# Mutating a minibinder against a DUF930 protein

The target was a DUF930 domain-containing protein from Hyphomicrobiales.

Target sequence: MVAPTVMLSQKALADPRSRQARTSLATLDGSERMVQLCNLEALEQIHAWNAGFDPELVVPYATRNETVSAATVTAEGAAFRSHDAWYGLSFECRLGGGGRQVVAFRFHVGDAIPPARWADLGLPSGPGLD

Starting minibinder: DEEERRRLRERLEEFEEAFFDIRESLRRGGEFSRLDLFFIRNLFAAYLRVLRDFDGSSDERDAAYRDFAGYSSPDDLLAFIVDFVREYRRRR

Backbone model:
Amino acid sequence: MVAPTVMLSQKALADPRSRQARTSLATLDGSERMVQLCNLEALEQIHAWNAGFDPELVVPYATRNETVSAATVTAEGAAFRSHDAWYGLSFECRLGGGGRQVVAFRFHVGDAIPPARWADLGLPSGPGLD
Amino acid sequence: DEEERRRLRERLEEFEEAFFDIRESLRRGGEFSRLDLFFIRNLFAAYLRVLRDFDGSSDERDAAYRDFAGYSSPDDLLAFIVDFVREYRRRR
């Protein structure tokens, strides 16, 4: 597990160009808002960890369902899409501020997932693959 | 369970309303960042997961789930999403 000491999602959301993202998050129920904040933190942390990754989608439930508690989202069988390929991901995400701010995050980037497995895992392969 | 079905329906409606609001913002000339695109993609993935829990799988839902992440333009992605939501509502 990689355990960054600086959380990145709140800074990303504070960007004036992210106004629609902030508005949309405010309308979600608490559980879904927590998951989406953790997905955003994962996107930012993965890119910061290795700039060769440019995540465009995080699915917290690829091989296992995520677990959501009052203050934590754990995704042991997640995946993320970067540059038209899917990679394994696991993360542990803790939230404060009533579930509105990520305060701790740990993650592991796994291997590339073979394309033959994408449909079985429910991973979008999309027209972006041309 | 009827109570669980009601909760799922409410969640679906929240997503659907969010998609319509986002598209209206784009039509009014709103600028969309790559972060907004990431968020829209993740919201639609979550929507389709809840839809599967509510109505089960269908060819239309499975095709949408396979294809949506490949759209790189907010206009194209939101048009795809809204068309899907409208078609689903028509069948209900």

All structures and binding effects described here were predicted by computer rather than measured.

## 1. N42Q

When N42Q was made in the starting binder, predicted binding went up. On helix 2, the asparagine had hydrogen-bonded to the target's N39 and V58 backbone and rested against L57. Glutamine kept the backbone bond, leaned on V58 and bonded to Q36 instead of N39, so its extra reach probably suited this site. Although binder A45 lost a backbone bond to target Y61, this mutant became the working design.

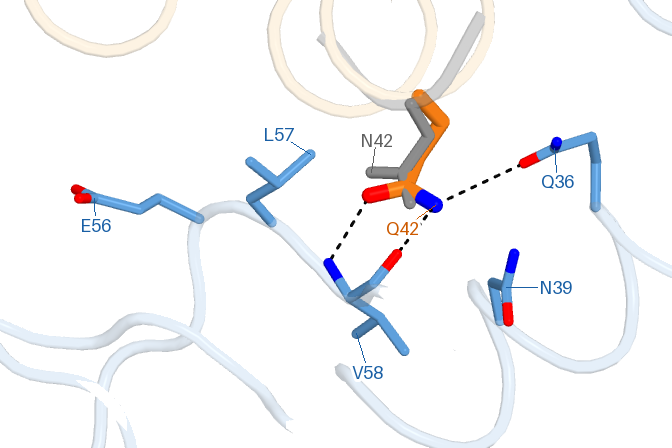
N42Q, with the old side chain in gray, the new one in orange, and target residues including Q36, N39 and V58 in blue. Only one of the repeated predictions is pictured each time, with dashes for its possible hydrogen bonds; the text counts only contacts that most of the models share.

## 2. D36A and R49E

D36A with R49E was predicted to be worse than the working design. Alanine gave up contact with target Q20 and a hydrogen bond to the A21 backbone. Further along helix 2, glutamate still met target Y61 but lost arginine's hydrogen bond to N65 and salt bridge to E66. A negative charge near E66 was plausibly unwelcome, though either mutation could have caused the loss.

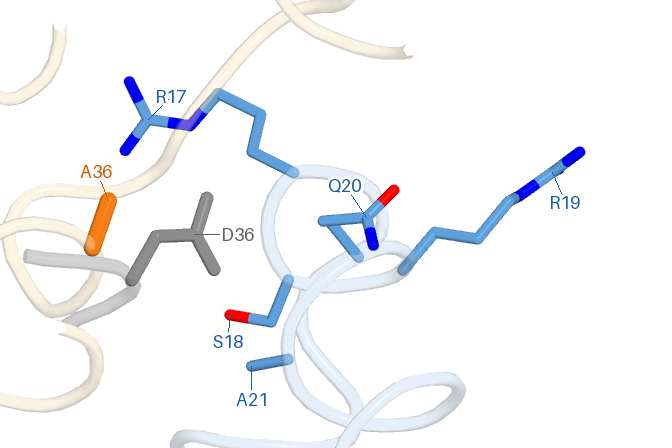
D36A beside target residues S18, Q20 and A21.

## 3. F38V and A46V

Introduced into the working design, F38V and A46V produced a predicted loss in binding. From helix 2, the F38 ring had spread across the target's N39, L40, L43, E56, L57 and V58, whereas valine reached only L43 and E56. Uncovering that partly hydrophobic patch seemed the likelier cost, but binder V46 also brought a nonpolar group against the target's charged E32.

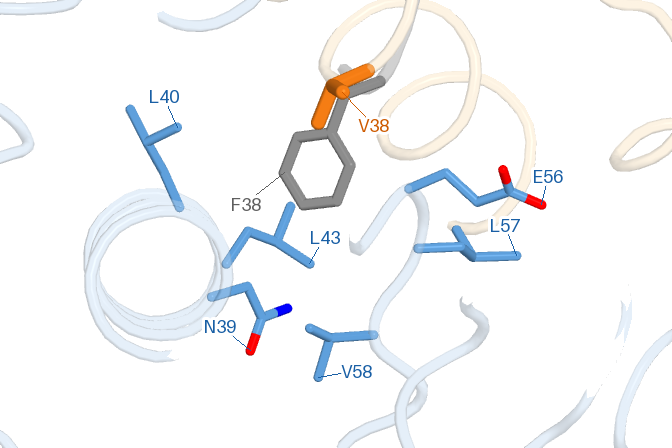
F38V among target residues N39, L40, L43, E56, L57 and V58.

## 4. R41L and Y65T

Once R41L and Y65T were made, the modelled interaction was undermined. Binder position 41 only grazed target E56 and L57 with either side chain. On helix 3, threonine stayed against target G122 but lost tyrosine's hydrogen bond to that residue's backbone, along with its contact with P124. The clearer local change was thus at 65, although removing the positive charge at 41 may also have mattered.

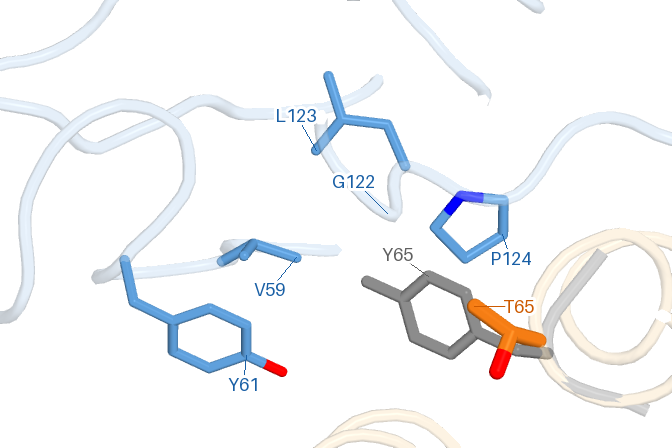
Y65T near target residues Y61, G122 and P124.

## 5. Y65N and S73T

With Y65N and S73T in the binder, predicted binding rose, and both were carried forward. Like threonine before it, asparagine at 65 let go of target P124, but it preserved the hydrogen bond to the G122 backbone. This suggested that the bond mattered more than the aromatic ring. Binder position 73, in a loop, had no lasting target contact before or after, though an indirect contribution remained possible.

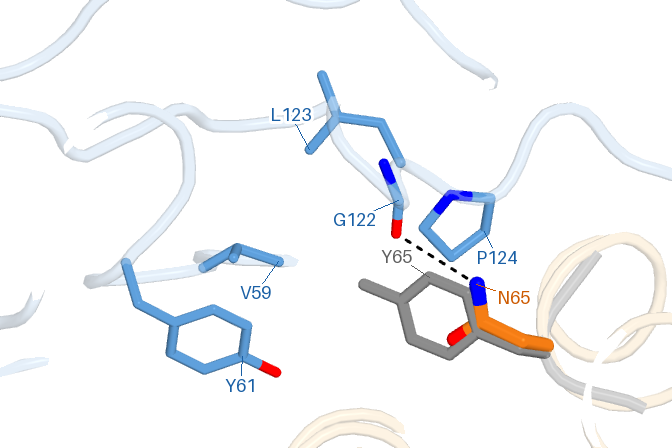
Y65N near target residues Y61, G122 and P124.

## 6. F39Q, R49W and A69Y

The mutant carrying F39Q, R49W and A69Y came out worse than the working design in the predictions. Glutamine at 39 hydrogen-bonded to target Q36, but lost S24 and put a polar group beside the nonpolar A21 and L25. Tryptophan at 49 kept target Y61 and N65 but could not form the E66 salt bridge. Those costs may have outweighed the new tyrosine's contacts with target E56 and L57.

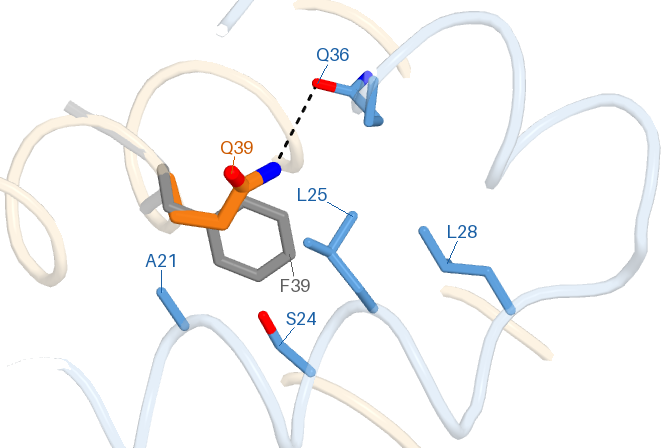
F39Q among target residues A21, S24, L25 and Q36.

## 7. L35M

Placed in the working design, L35M produced no net change in predicted binding and was not kept. Near the start of helix 2, leucine had touched target A12 and L40, while methionine held only L40. The site apparently tolerated another hydrophobic side chain of similar size.

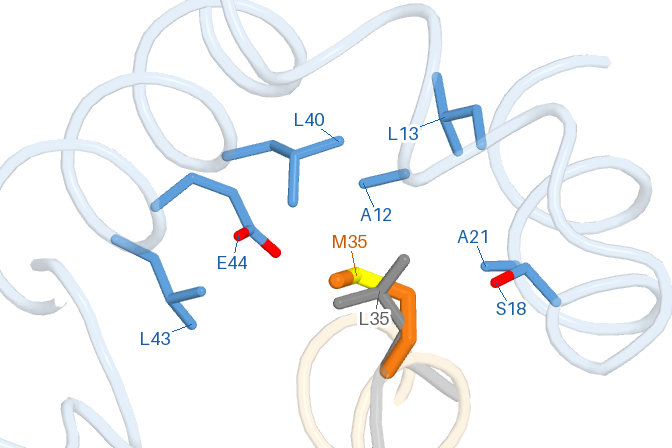
L35M with target residues A12, L13 and L40.

## 8. R49G and R66G

Once R49G and R66G were made, the predicted interaction was severely weakened. Glycine at 49 abandoned the target's Y61, N65 and E66. Binder residue 66 had bonded through its backbone, and as glycine it kept the bond to target G126 but lost the one to S125. Glycine also favors flexibility, so helices 2 and 3 may have become less stable.

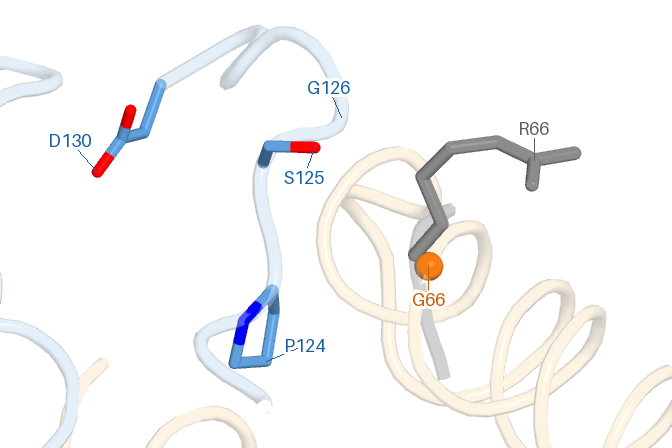
R66G alongside target residues P124, S125 and G126.

## 9. G70K

When G70K was made, predicted binding stayed put. Lysine on helix 3 lay against target P127, which glycine had only skimmed. A flexible side chain brushing a loop probably offered little, and the working design kept its glycine.

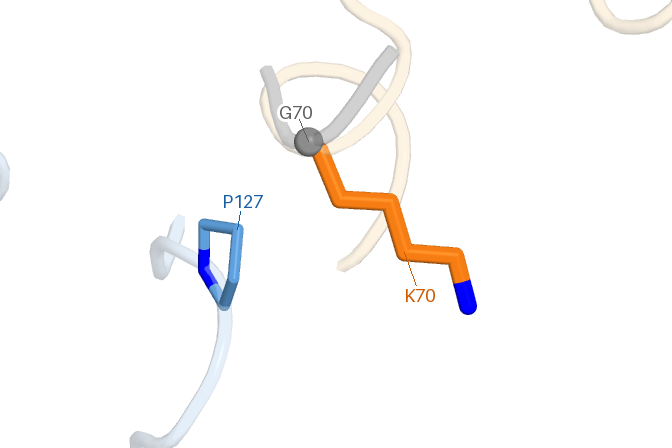
G70K next to target residue P127.

## 10. Q42N

Compared with the working design, Q42N was predicted to bind worse. Asparagine retained the hydrogen bond to the target's V58 backbone, but lost the bond to Q36 and shifted its packing from V58 to L57. This reversal of the first mutation again pointed to the value of the longer amide, and glutamine stayed.

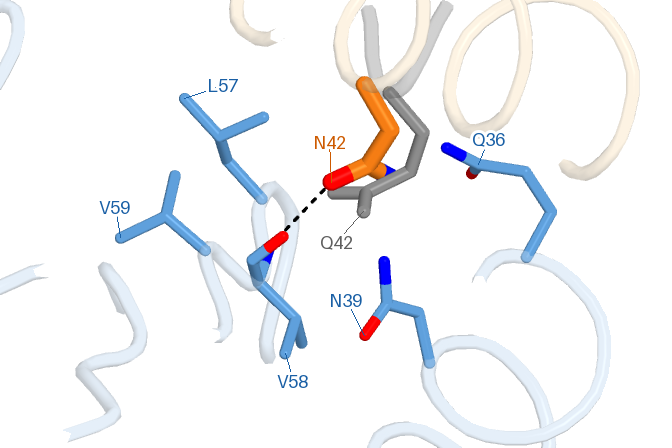
Q42N with target residues Q36, L57 and V58.

## 11. A18I and A45L

Introduced together, A18I and A45L produced a predicted gain in binding and joined the working design. Both alanines had scarcely reached the target. Isoleucine on helix 1 now met target L28, and leucine on helix 2 settled against target L57 and P124. Filling these gaps with hydrophobic groups probably outweighed losses elsewhere, including the bond from binder Q42 to target Q36, but neither mutation was tested alone.

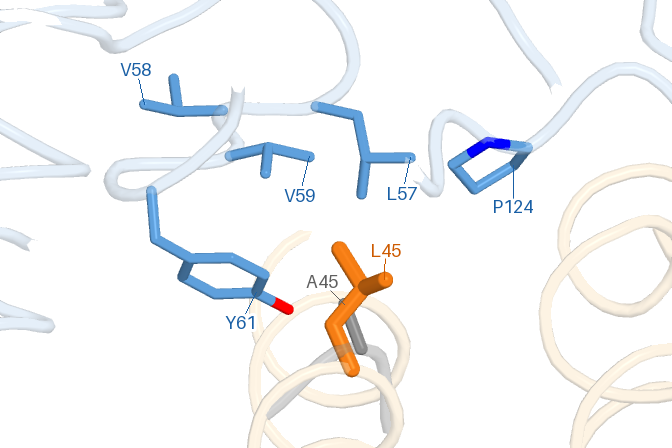
A45L among target residues L57, V59, Y61 and P124.

## 12. L45D and R49T

Once L45D and R49T were in place, the modelled interaction was badly undermined. Each new side chain hydrogen-bonded to target Y61. In exchange, position 45 lost its hydrophobic contacts with target L57 and P124, and position 49 lost its links to N65 and E66. Short polar groups seemed poor substitutes for leucine's nonpolar surface and arginine's reach and charge.

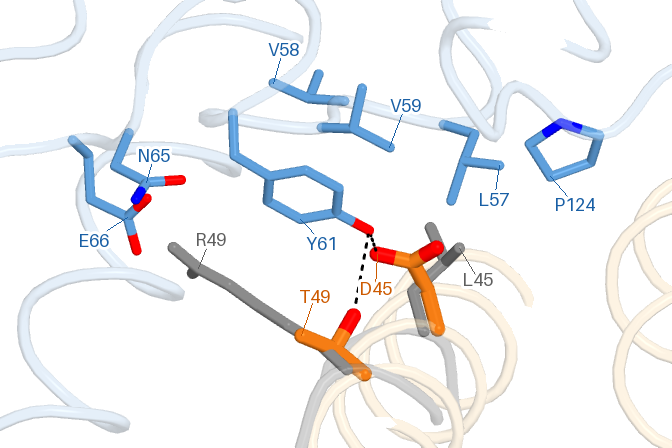
L45D and R49T with target residues L57, Y61, N65, E66 and P124.

## 13. E14M, S33W and L78I

With E14M, S33W and L78I in the binder, predicted binding went up, and all three were carried forward. Methionine on helix 1 removed a negative charge near target D29 and lay against both L28 and D29, while binder R11 gained a salt bridge to D29. In the binder's loop, tryptophan kept serine's interactions with target R17, reached D15 and hydrogen-bonded to S18. Position 78, on helix 4, stayed off the interface. Relief of charge repulsion was a plausible contributor, but the credit could not be divided.

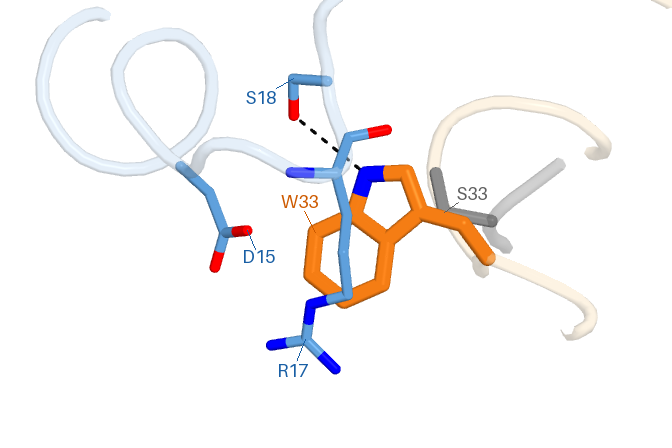
S33W beside target residues D15, R17 and S18.

## 14. S25A, W33S and A69L

The combination of S25A, W33S and A69L was predicted to be about equivalent to the working design and was not adopted. Alanine on helix 1 lost a hydrogen bond to target Q20. Serine at 33 gave up target D15 but held R17 and S18, while leucine on helix 3 made fuller contact with target L57, R81 and P124. Either the changes offset each other or none mattered much.

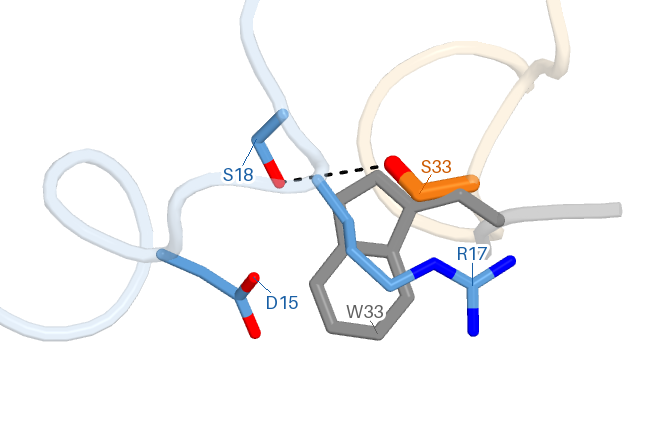
W33S beside target residues D15, R17 and S18.

## 15. R11K and A69L

Added to the working design, R11K and A69L produced no net change in predicted binding, and neither was kept. Lysine on helix 1 reproduced arginine's salt bridges to target D29 and E32, suggesting that either positive side chain would serve. Leucine again nestled against target L57, R81 and P124.

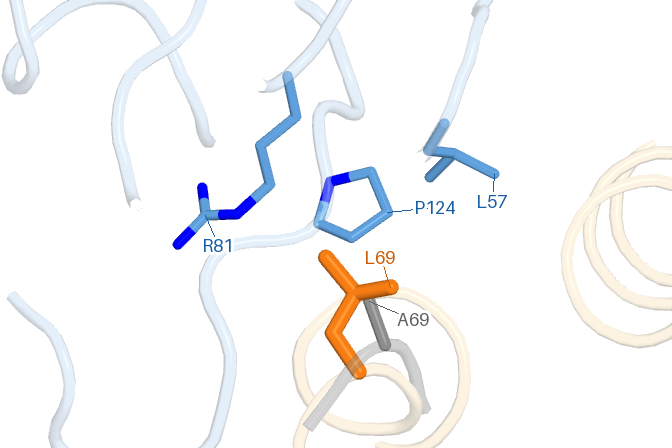
A69L with target residues L57, R81 and P124.

## 16. R11Q and A46I

Once R11Q and A46I were made, the predicted interaction was greatly weakened. Unlike lysine, neutral glutamine lost the salt bridges to target D29 and E32. Isoleucine pressed against target E32 and Y61, while binder F39 and L43 lost touch with target Q36. Taking away E32's charged partner while crowding it with a hydrophobic group could explain the size of the drop, though the two effects were not separated.

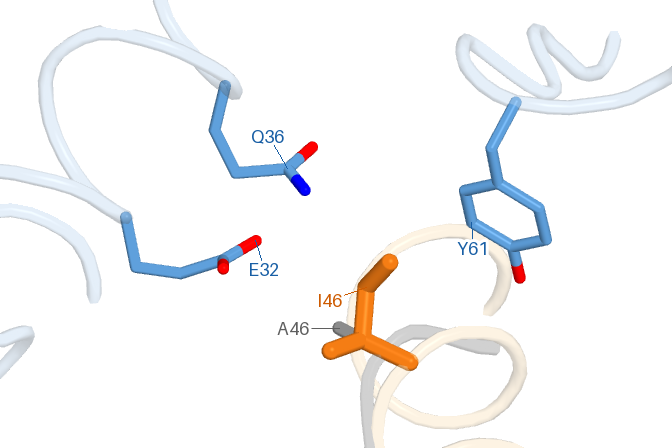
A46I near target residues E32, Q36 and Y61.

## 17. A69L

When A69L was made alone, predicted binding held steady, so alanine remained. Leucine once more turned glancing contacts with target L57, R81 and P124 into close ones, and the contacts did not explain why this brought no gain. The result did suggest that A69L had not been masking large losses in mutants 14 and 15.

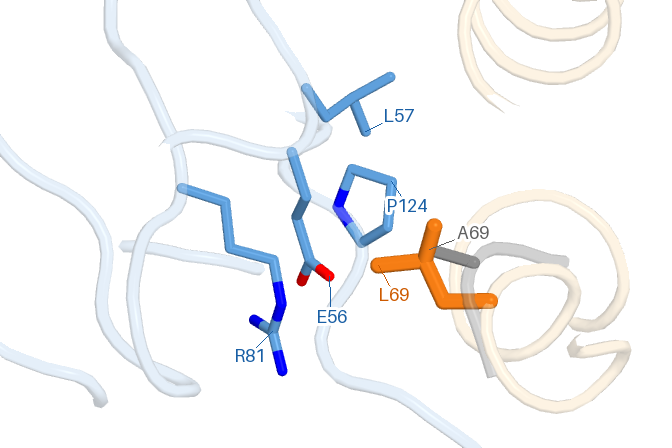
A69L with target residues E56, L57, R81 and P124.

## 18. M14R, I18M and L45E

Set against the working design, the mutant with M14R, I18M and L45E was predicted to be worse. Arginine at 14 lost target L28 and formed a salt bridge with D29, but binder R11 lost its own bridge there. Methionine at 18 matched isoleucine's contacts with target S24, T27 and L28. Glutamate at 45 hydrogen-bonded to target Y61 yet put a charge against V59, where leucine had by then been resting. Replacing hydrophobic groups with charged ones was the probable cost.

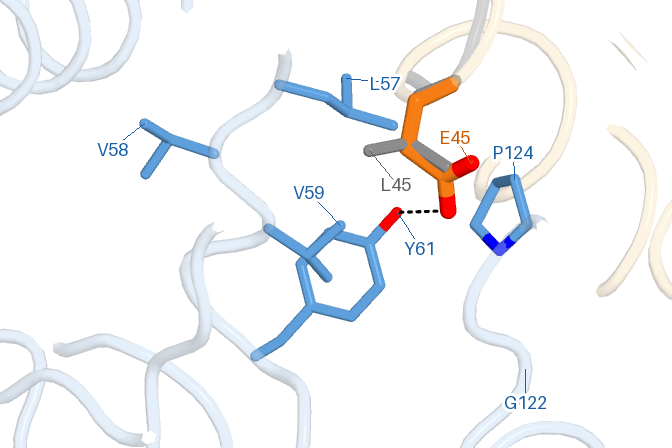
L45E among target residues L57, V59 and Y61.

## 19. M14Y

Introduced into the working design, M14Y produced a loss in predicted binding. Tyrosine still touched target L28 and added a hydrogen bond to the D29 backbone. Nearby, however, binder F15 lost target L28, and binder I18 lost target S24 and T27. The rigid ring may have disturbed helix 1 packing that flexible methionine allowed.

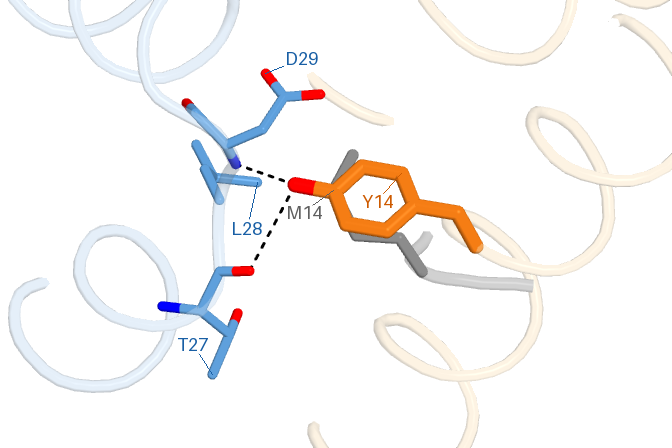
M14Y beside target residues T27, L28 and D29.

## What this target wants from a binder

The best design was mutant 13, which carried E14M, A18I, S33W, N42Q, A45L, Y65N, S73T and L78I. It was predicted to bind far better than the starting binder, with a confidently modelled interface.

Final sequence: DEEERRRLRERLEMFEEIFFDIRESLRRGGEFWRLDLFFIRQLFLAYLRVLRDFDGSSDERDAANRDFAGYSTPDDLIAFIVDFVREYRRRR

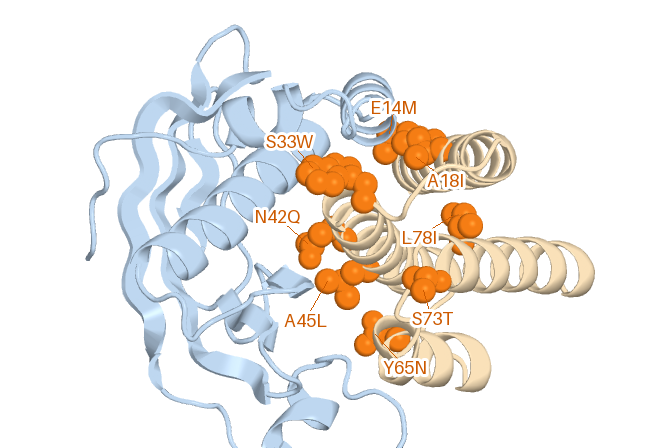
The final complex, with the target in pale blue, the binder in pale orange, and side chains that differ from the start as orange spheres.

The predictions favored a hydrophobic center on binder helix 2: phenylalanines at 38 and 39 covering the patch around target L25, L40 and L43, leucine or methionine at 35, and leucine at 45. Beside these, they favored glutamine at 42, bonded to the target's V58 backbone, and arginine at 49, reaching Y61, N65 and E66.

On helix 1, they favored a positive charge at 11 facing target D29 and E32, with methionine at 14 and isoleucine at 18 around target L28. On helix 3, they favored a side chain at 65, such as asparagine, that could hydrogen-bond to the target's G122 backbone. Extra bulk at binder positions 69 and 70 brought no predicted benefit, and tryptophan at 33 appeared replaceable.

The predictions argued most directly against asparagine at 42 and tyrosine at 14, since each was tested alone. Less certainly, because the mutations came in groups, they argued against removing the positive charge at 11 or 49, shrinking 36 or 38, making 39 polar, placing an acid at 45, enlarging 46, and putting glycine into the binder's interface helices.